# Shaping a minibinder around a tryptophan

A tryptophan on a beta strand is the landmark of this site on the DUF192 domain-containing protein from Candidatus Giovannonibacteria. Around it lie two phenylalanines, a charged helix, and a nonpolar patch of leucine and isoleucine.

Target sequence: MEAPLKTEEETKLIRIDGKKITVKIADTPEERERGLMGVTKVEGYDGMLFIFGADGDVSFWNKETPLDLDLVWIKDKQVLSVDFLPREPQSGLKILPSPGAIDMVLELPAGQAEEIGIMSGALVSLPPELELK

The starting minibinder, 93 residues long: QQFDDDGLDGGQAIRFIYEELAPLSEKRLDEFERAAAKKYPKHADAIKKLMAIVRKAKKAGDLEKYADEFRKLFRENKKLGLAVANAIIEELQ

A model of the two together, with the target as the first chain:
Amino acid sequence: MEAPLKTEEETKLIRIDGKKITVKIADTPEERERGLMGVTKVEGYDGMLFIFGADGDVSFWNKETPLDLDLVWIKDKQVLSVDFLPREPQSGLKILPSPGAIDMVLELPAGQAEEIGIMSGALVSLPPELELK
Amino acid sequence: QQFDDDGLDGGQAIRFIYEELAPLSEKRLDEFERAAAKKYPKHADAIKKLMAIVRKAKKAGDLEKYADEFRKLFRENKKLGLAVANAIIEELQ
Repeated sequence: MEAPLKTEEETKLIRIDGKKITVKIADTPEERERGLMGVTKVEGYDGMLFIFGADGDVSFWNKETPLDLDLVWIKDKQVLSVDFLPREPQSGLKILPSPGAIDMVLELPAGQAEEIGIMSGALVSLPPELELK
Repeated sequence: QQFDDDGLDGGQAIRFIYEELAPLSEKRLDEFERAAAKKYPKHADAIKKLMAIVRKAKKAGDLEKYADEFRKLFRENKKLGLAVANAIIEELQ
């Protein structure tokens, strides 16, 4: 008998232009579809990092997501851009396509990307256990 | 959260599309099909196939019976799910 993996609740530390960001990881299809669904407040961590096995175009949406979010699109350890994804209860359903091929997405509470200073071109540093092959 | 429309595990995308379209009358389904195909002409044939699956599942009252047909169609037609979801939001909101 094996207990469920703790990694779905485990946090990791990443850096963007040197700034520390503590994230939960979504790296399976089920985790990526769940995202921050139902989460009204992010506490004890800063956001969620979505990891895709290969780069490609993806879309994100706000279904059942009661929190306004910044979406940070990442490719090759660089921030491509930051989009705003409003919460579904206020805005209705929204779907945002990536700005081309990406390999990671960081979801933060809205306004946090600006407060941290995350901009296009920012460099992402990952701990070894998250390095893509 | 990801809107997964590649057909491998896109249960939420399939469910959204079905739940928005299945309640529509046949007249409204025809109107939607035409509007979606006009907006996304590269997907016109795939949209027709999608609407046929929606109608079969609606008649049966059983989405799960036809889920694999949806998955296969989305897998074979990249970005079809995104196009149809966007058309739903634009036309049915």

The binder's N-terminal loop lies along target Ser59 and Trp61, its first helix meets target Glu33 and Trp61, and its fifth helix covers target Leu93 and Ile95. Each step makes one or more swaps in the best design so far and is compared with it. All structures and outcomes here are computed by a structural model, so they are plausible predictions that no experiment has checked.

## Step 1. What does Q2R/L82E/I89S do?

Prediction: The modelled interface deteriorates sharply, and the binder can no longer be placed reliably.

Binder Gln2 originally lies against target Arg32, Phe52 and Phe60, while binder Leu82 and Ile89 cover target Ile95. The new arginine may repel Arg32, and glutamate and serine are poor partners for a nonpolar patch. Any of the three could be responsible.

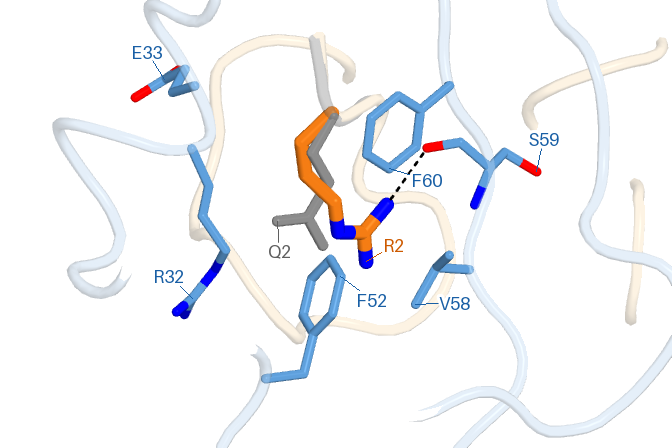
Q2R near target Arg32, Phe52 and Phe60, with the old side chain gray, the new one orange and target residues blue. Here and below, any dashes link polar atoms that lie close in one sampled model; the discussion ignores those that don't recur across predictions.

## Step 2. How does Q1L/F3M/Q12E fare?

Prediction: These swaps are expected to destabilize the complex greatly, leaving no dependable binding arrangement.

Leucine cannot reproduce binder Gln1's side-chain hydrogen bonds to target Thr65 and the Glu33 backbone. Methionine replaces the Phe3 ring that rests on target Trp61 and Ile95, and binder Glu12 would put a like charge beside Glu33. Each is a plausible liability.

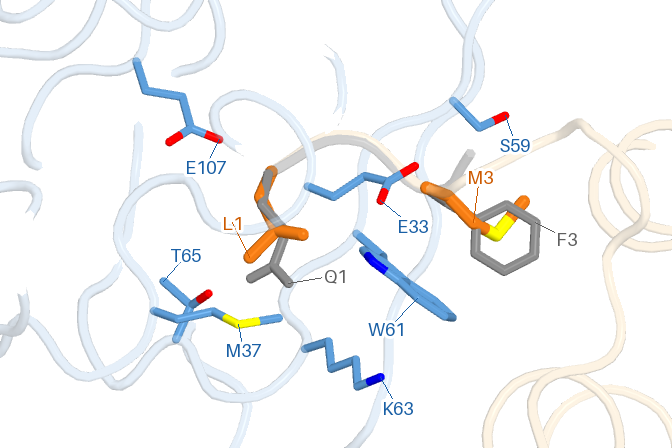
Q1L/F3M with target Glu33, Ser59, Trp61 and Thr65.

## Step 3. What happens with Q2L/Q12A?

Prediction: The modelled interface improves greatly, and both swaps are carried forward.

Binder Leu2 gives up a side-chain hydrogen bond to target Arg32 but keeps the backbone one, and adds target Val58 to its contacts with Phe52 and Phe60. Leucine probably suits this oily pocket better than glutamine does.

In helix 1, Ala12 still touches target Glu33 without hydrogen bonding to it. Elsewhere, binder Asp5 gains hydrogen bonds to target Ser59, and binder Gln1 bonds to the backbone of target Lys63. Neither swap can take sole credit.

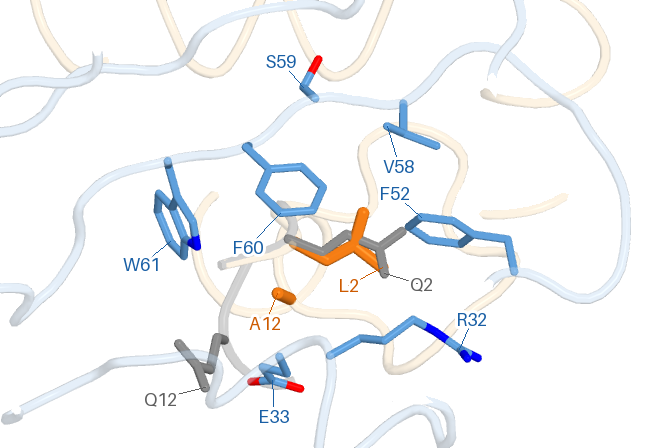
Q2L/Q12A with target Arg32, Glu33, Phe52, Val58 and Phe60.

## Step 4. What follows from Q1I/R15M/K78R?

Prediction: The complex is strongly destabilized in the model.

Binder Ile1 keeps its backbone hydrogen bonds but loses glutamine's side-chain bonds to target Glu33, Lys63 and Thr65. In helix 1, Met15 gives up a salt bridge to Glu33. A new bridge from binder Arg78 to target Asp57 apparently cannot compensate.

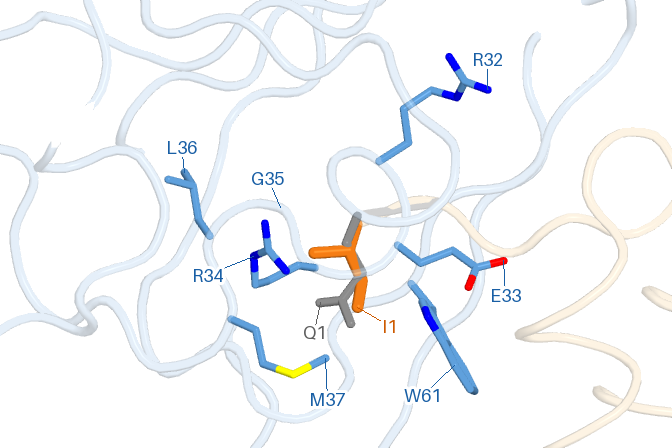
Q1I with target Glu33, Arg34, Gly35 and Trp61.

## Step 5. What does I89Y change?

Prediction: This single swap is predicted to destabilize the complex severely, and the binder's placement becomes uncertain.

Ile89, in helix 5, nestles against target Leu93 and Ile95. Tyrosine is longer and has a polar tip, so it probably fits this patch poorly.

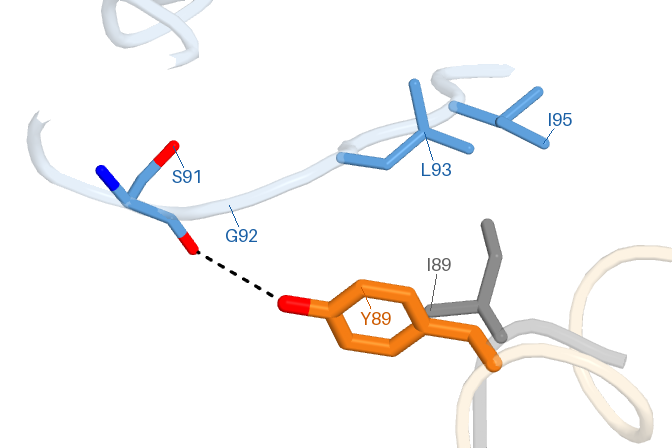
I89Y beside target Leu93 and Ile95.

## Step 6. How does the interface respond to A85V/N86V?

Prediction: The modelled interface deteriorates markedly.

Both helix 5 positions start out just brushing target Ile95. Val85 now reaches target Trp61, while Val86 remains peripheral. In the binder's N-terminal loop, Asp5 loses its bonds to target Ser59 and Asp9 leaves target Pro29. The branched side chains may nudge the binder out of position.

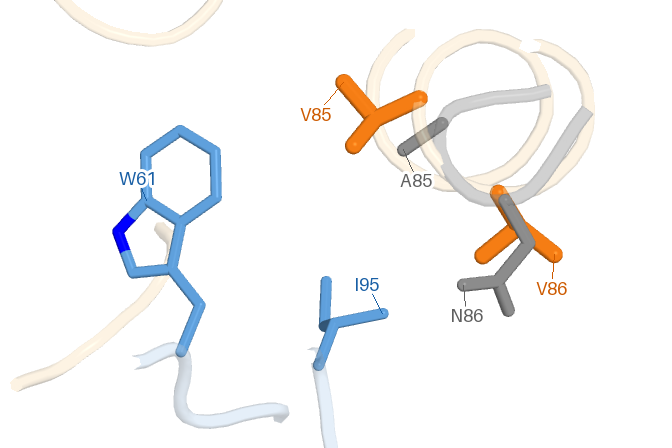
A85V/N86V with target Trp61 and Ile95.

## Step 7. What comes of L2E/D9M/K79N?

Prediction: A large destabilization of the complex is expected.

Binder Glu2 forms a salt bridge with target Arg32 but loses target Val58 and Phe60, suggesting that charge is a poor substitute for filling the pocket. Binder Met9 gives up aspartate's own bridge to Arg32, and Asn79 loses a faint contact with target Asp57. The loop gains backbone bonds to the target, but binder Asp5 releases Ser59.

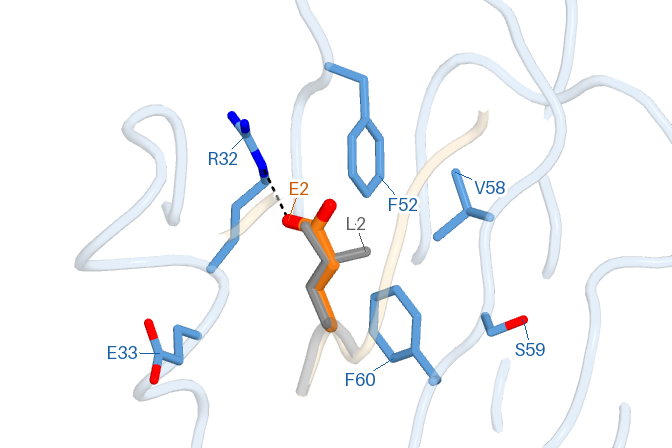
L2E with target Arg32, Phe52, Val58 and Phe60.

## Step 8. What is the effect of D5M?

Prediction: The swap is predicted to destabilize the complex.

Binder Asp5 hydrogen bonds to both the side chain and backbone of target Ser59, whereas methionine finds no lasting partner. Because this swap stands alone, it suggests that those bonds help secure the loop.

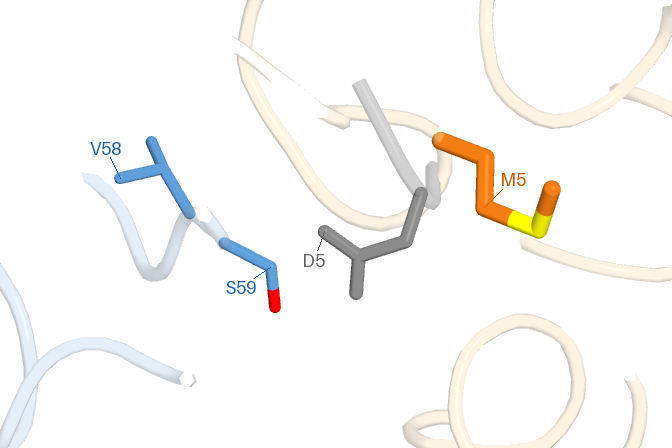
D5M beside target Val58 and Ser59.

## Step 9. Where does F16N/N86Q lead?

Prediction: The modelled interface deteriorates substantially.

In helix 1, Phe16 spans target Trp61 and Leu93, but the smaller, polar asparagine reaches only Trp61. Binder Gln86 merely grazes target Ile95, as its predecessor does, and binder Asp5 again loses Ser59. The missing aromatic cover is a likely cause, though it is not tested alone.

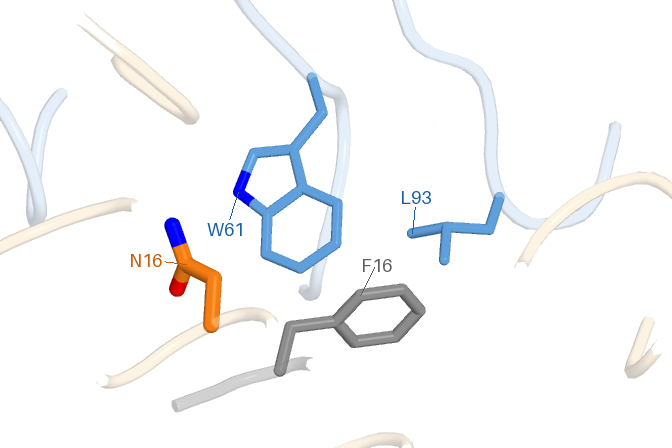
F16N with target Trp61 and Leu93.

## Step 10. What does Q1H/G10D do?

Prediction: The pair is expected to destabilize the complex strongly.

Binder His1 touches more of the target, including Met37 and Phe50, but loses the hydrogen bond to Thr65. Binder Asp10 loses glycine's light contact with target Pro29 and Glu33, whose charge may repel it. Binder Asp5 and Ile89 also part from target Ser59 and Leu93, respectively. Extra contact in one place need not help the whole.

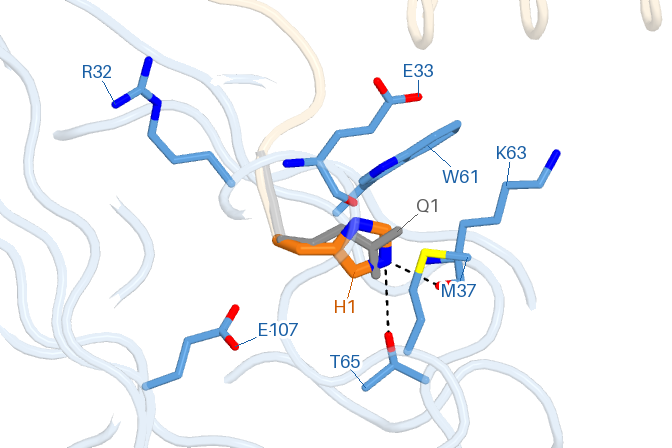
Q1H with target Glu33, Met37, Trp61 and Thr65.

## Step 11. How does A12F/L82A fare?

Prediction: In the model, the interface deteriorates steeply.

Binder Phe12 keeps target Glu33 and adds Trp61. In helix 5, however, Ala82 only skims the surface, where leucine sits against target Ile95 and Pro97. The lost nonpolar contact may outweigh the gain, or the new ring may crowd its neighbors.

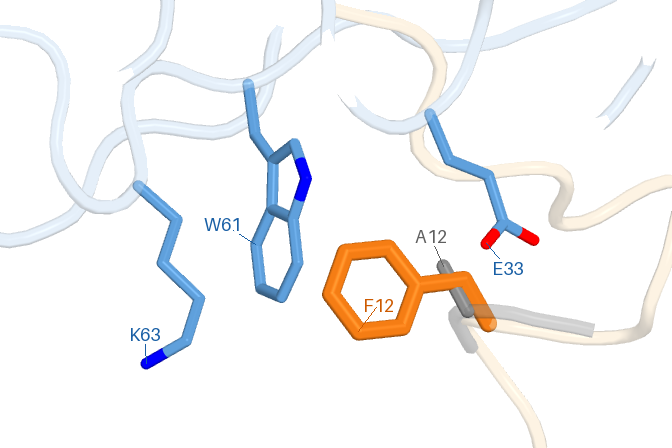
A12F with target Glu33, Trp61 and Lys63.

## Step 12. What happens with Q1N/N86Q/E90A?

Prediction: Together these swaps are predicted to stabilize the complex, and all three join the best design so far.

The shorter binder Asn1 keeps hydrogen bonds to target Glu33, Trp61 and Glu107, loses those to Lys63 and Thr65, and settles against Arg34 and Met37. In helix 5, the longer Gln86 now hydrogen bonds to the backbone of target Ile95, which it does not do in step 9. Position 90 makes no lasting contact before or after. Better-matched amide lengths may explain the gain, but no swap is isolated.

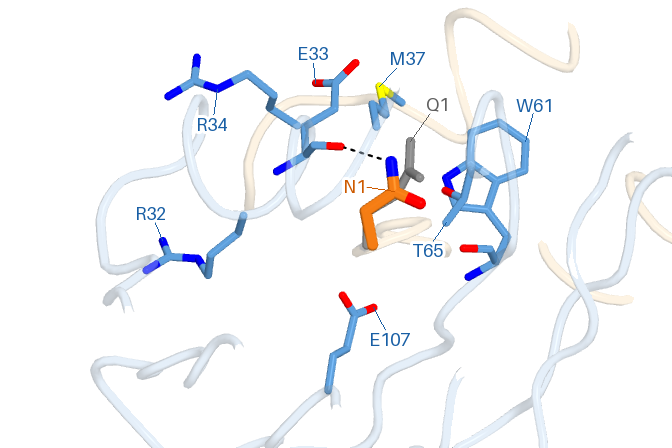
Q1N with target Glu33, Arg34, Met37 and Trp61.

## Step 13. What follows from N1Q/K79N/I89V?

Prediction: The modelled interface deteriorates.

Binder Gln1 recovers target Thr65 but leaves Arg34 and Met37. Binder Asn79 loses lysine's light contacts with target Asp57 and Pro97, and the smaller Val89 holds target Leu93 but no longer Ile95. Several small losses may be adding up.

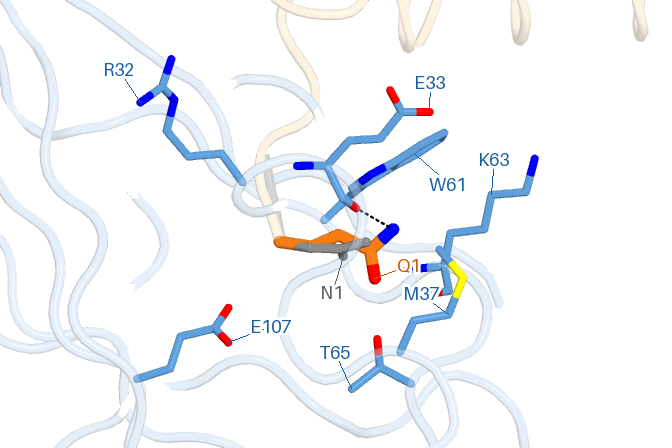
N1Q with target Glu33, Met37, Trp61 and Thr65.

## Step 14. What does N1Q/L2P/G10S change?

Prediction: The combination is expected to destabilize the complex.

Proline has no backbone NH, so binder Pro2 loses the backbone hydrogen bond to target Arg32. It stays among the target's phenylalanines but leaves Val58. Binder Gln1 bonds to target Lys63 and Thr65 instead of Glu33, Ser10 makes no sustained contact, and binder Asp5 loses Ser59. Proline may be disturbing the loop's fit.

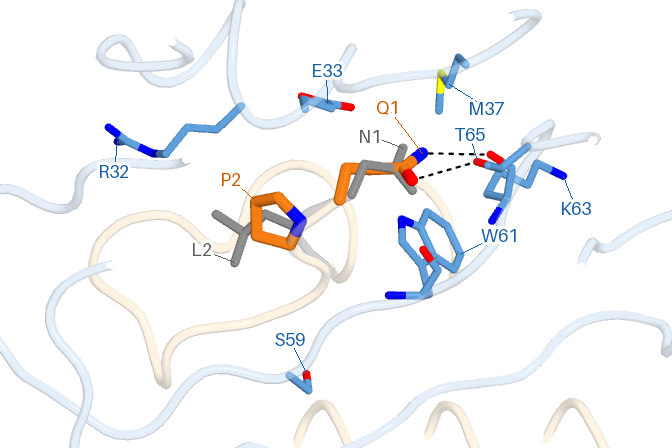
N1Q/L2P with target Arg32, Ser59, Trp61 and Thr65.

## Step 15. What comes of A12K/F16M?

Prediction: The modelled interface deteriorates greatly.

Both swaps lie in helix 1. Lys12 touches target Glu33 and Trp61 without forming a salt bridge, while binder Arg15 loses its bridge to Glu33. Met16 keeps Trp61 but loses target Leu93, echoing step 9 and suggesting that the ring helps span the two. Binder Asp5's bonds to Ser59 also disappear.

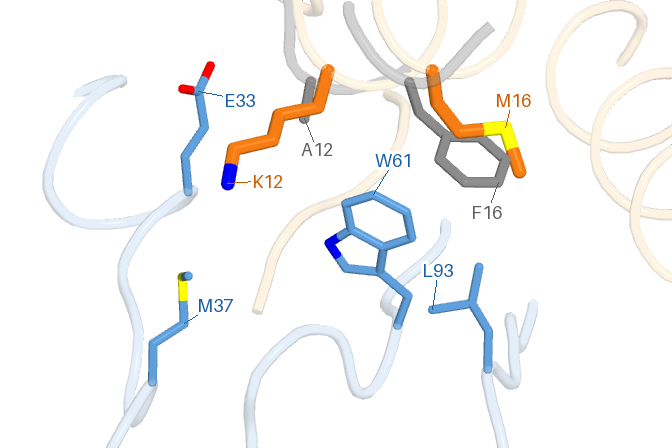
A12K/F16M with target Glu33, Trp61 and Leu93.

## Step 16. How does N1Q/L2P fare?

Prediction: This pair is predicted to destabilize the complex.

Binder Gln1 and Pro2 make the same contacts as in step 14, again without the backbone bond to target Arg32, and binder Ala12 slips off target Glu33. This time Gly10 and the Asp5 bonds remain, which points to the first two positions themselves.

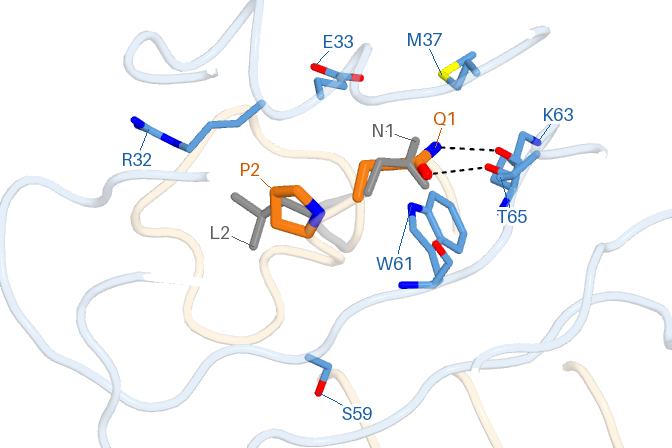
N1Q/L2P with target Arg32, Glu33, Trp61 and Lys63.

## Step 17. What is the effect of A85G?

Prediction: The modelled interface improves, and the swap is kept.

Alanine and glycine at this helix 5 position both just graze target Ile95, so the contacts do not explain the gain. Removing a methyl group may let the helix settle more comfortably, which would fit the loss seen with bulkier valine in step 6.

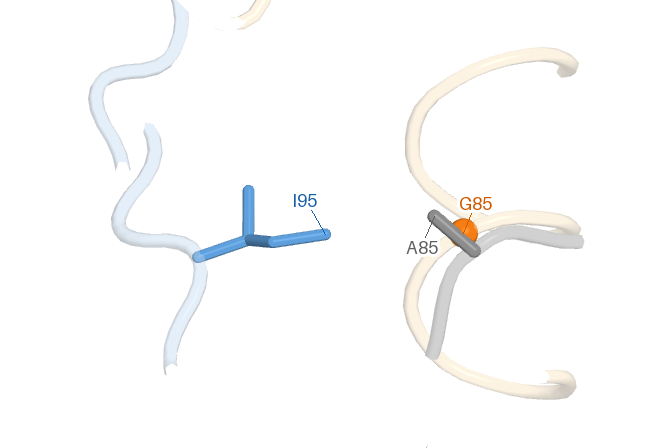
A85G beside target Ile95.

## The resulting design

The best design overall comes from step 17 and carries Q1N/Q2L/Q12A/A85G/N86Q/E90A. Its interface is modelled with confidence and is predicted to be far better than the starting one.

Final sequence: NLFDDDGLDGGAAIRFIYEELAPLSEKRLDEFERAAAKKYPKHADAIKKLMAIVRKAKKAGDLEKYADEFRKLFRENKKLGLAVGQAIIAELQ

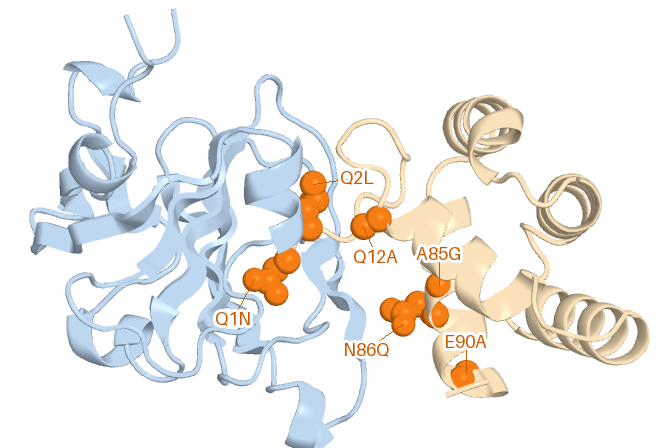
The whole final complex, with the target pale blue, the binder pale orange and side chains that differ from the start as orange spheres.

## What this target wants from a binder

The predictions favor an N-terminal loop whose backbone hydrogen bonds to target Arg32, Ser59 and Trp61. Along it, they favor a short amide at position 1, leucine at 2 for the pocket of target Phe52, Val58 and Phe60, phenylalanine at 3 against Trp61 and Ile95, and aspartate at 5 for Ser59.

In helix 1, the preferred pattern is a small residue at 12 and an aromatic ring at 16 spanning target Trp61 and Leu93. In helix 5, it is aliphatic Leu82 and Ile89 around target Ile95, glycine at 85, and Gln86 reaching the Ile95 backbone. Binder Asp9, Arg15 and Lys79 add salt bridges to target Arg32, Glu33 and Asp57, respectively.

Single swaps argue against tyrosine at 89 and methionine at 5. With less certainty, because the swaps come in groups, the predictions also disfavor aliphatic residues or histidine at 1, charge or proline at 2, bulk at 12 or 85, and smaller or polar replacements at 16, 82 and 89.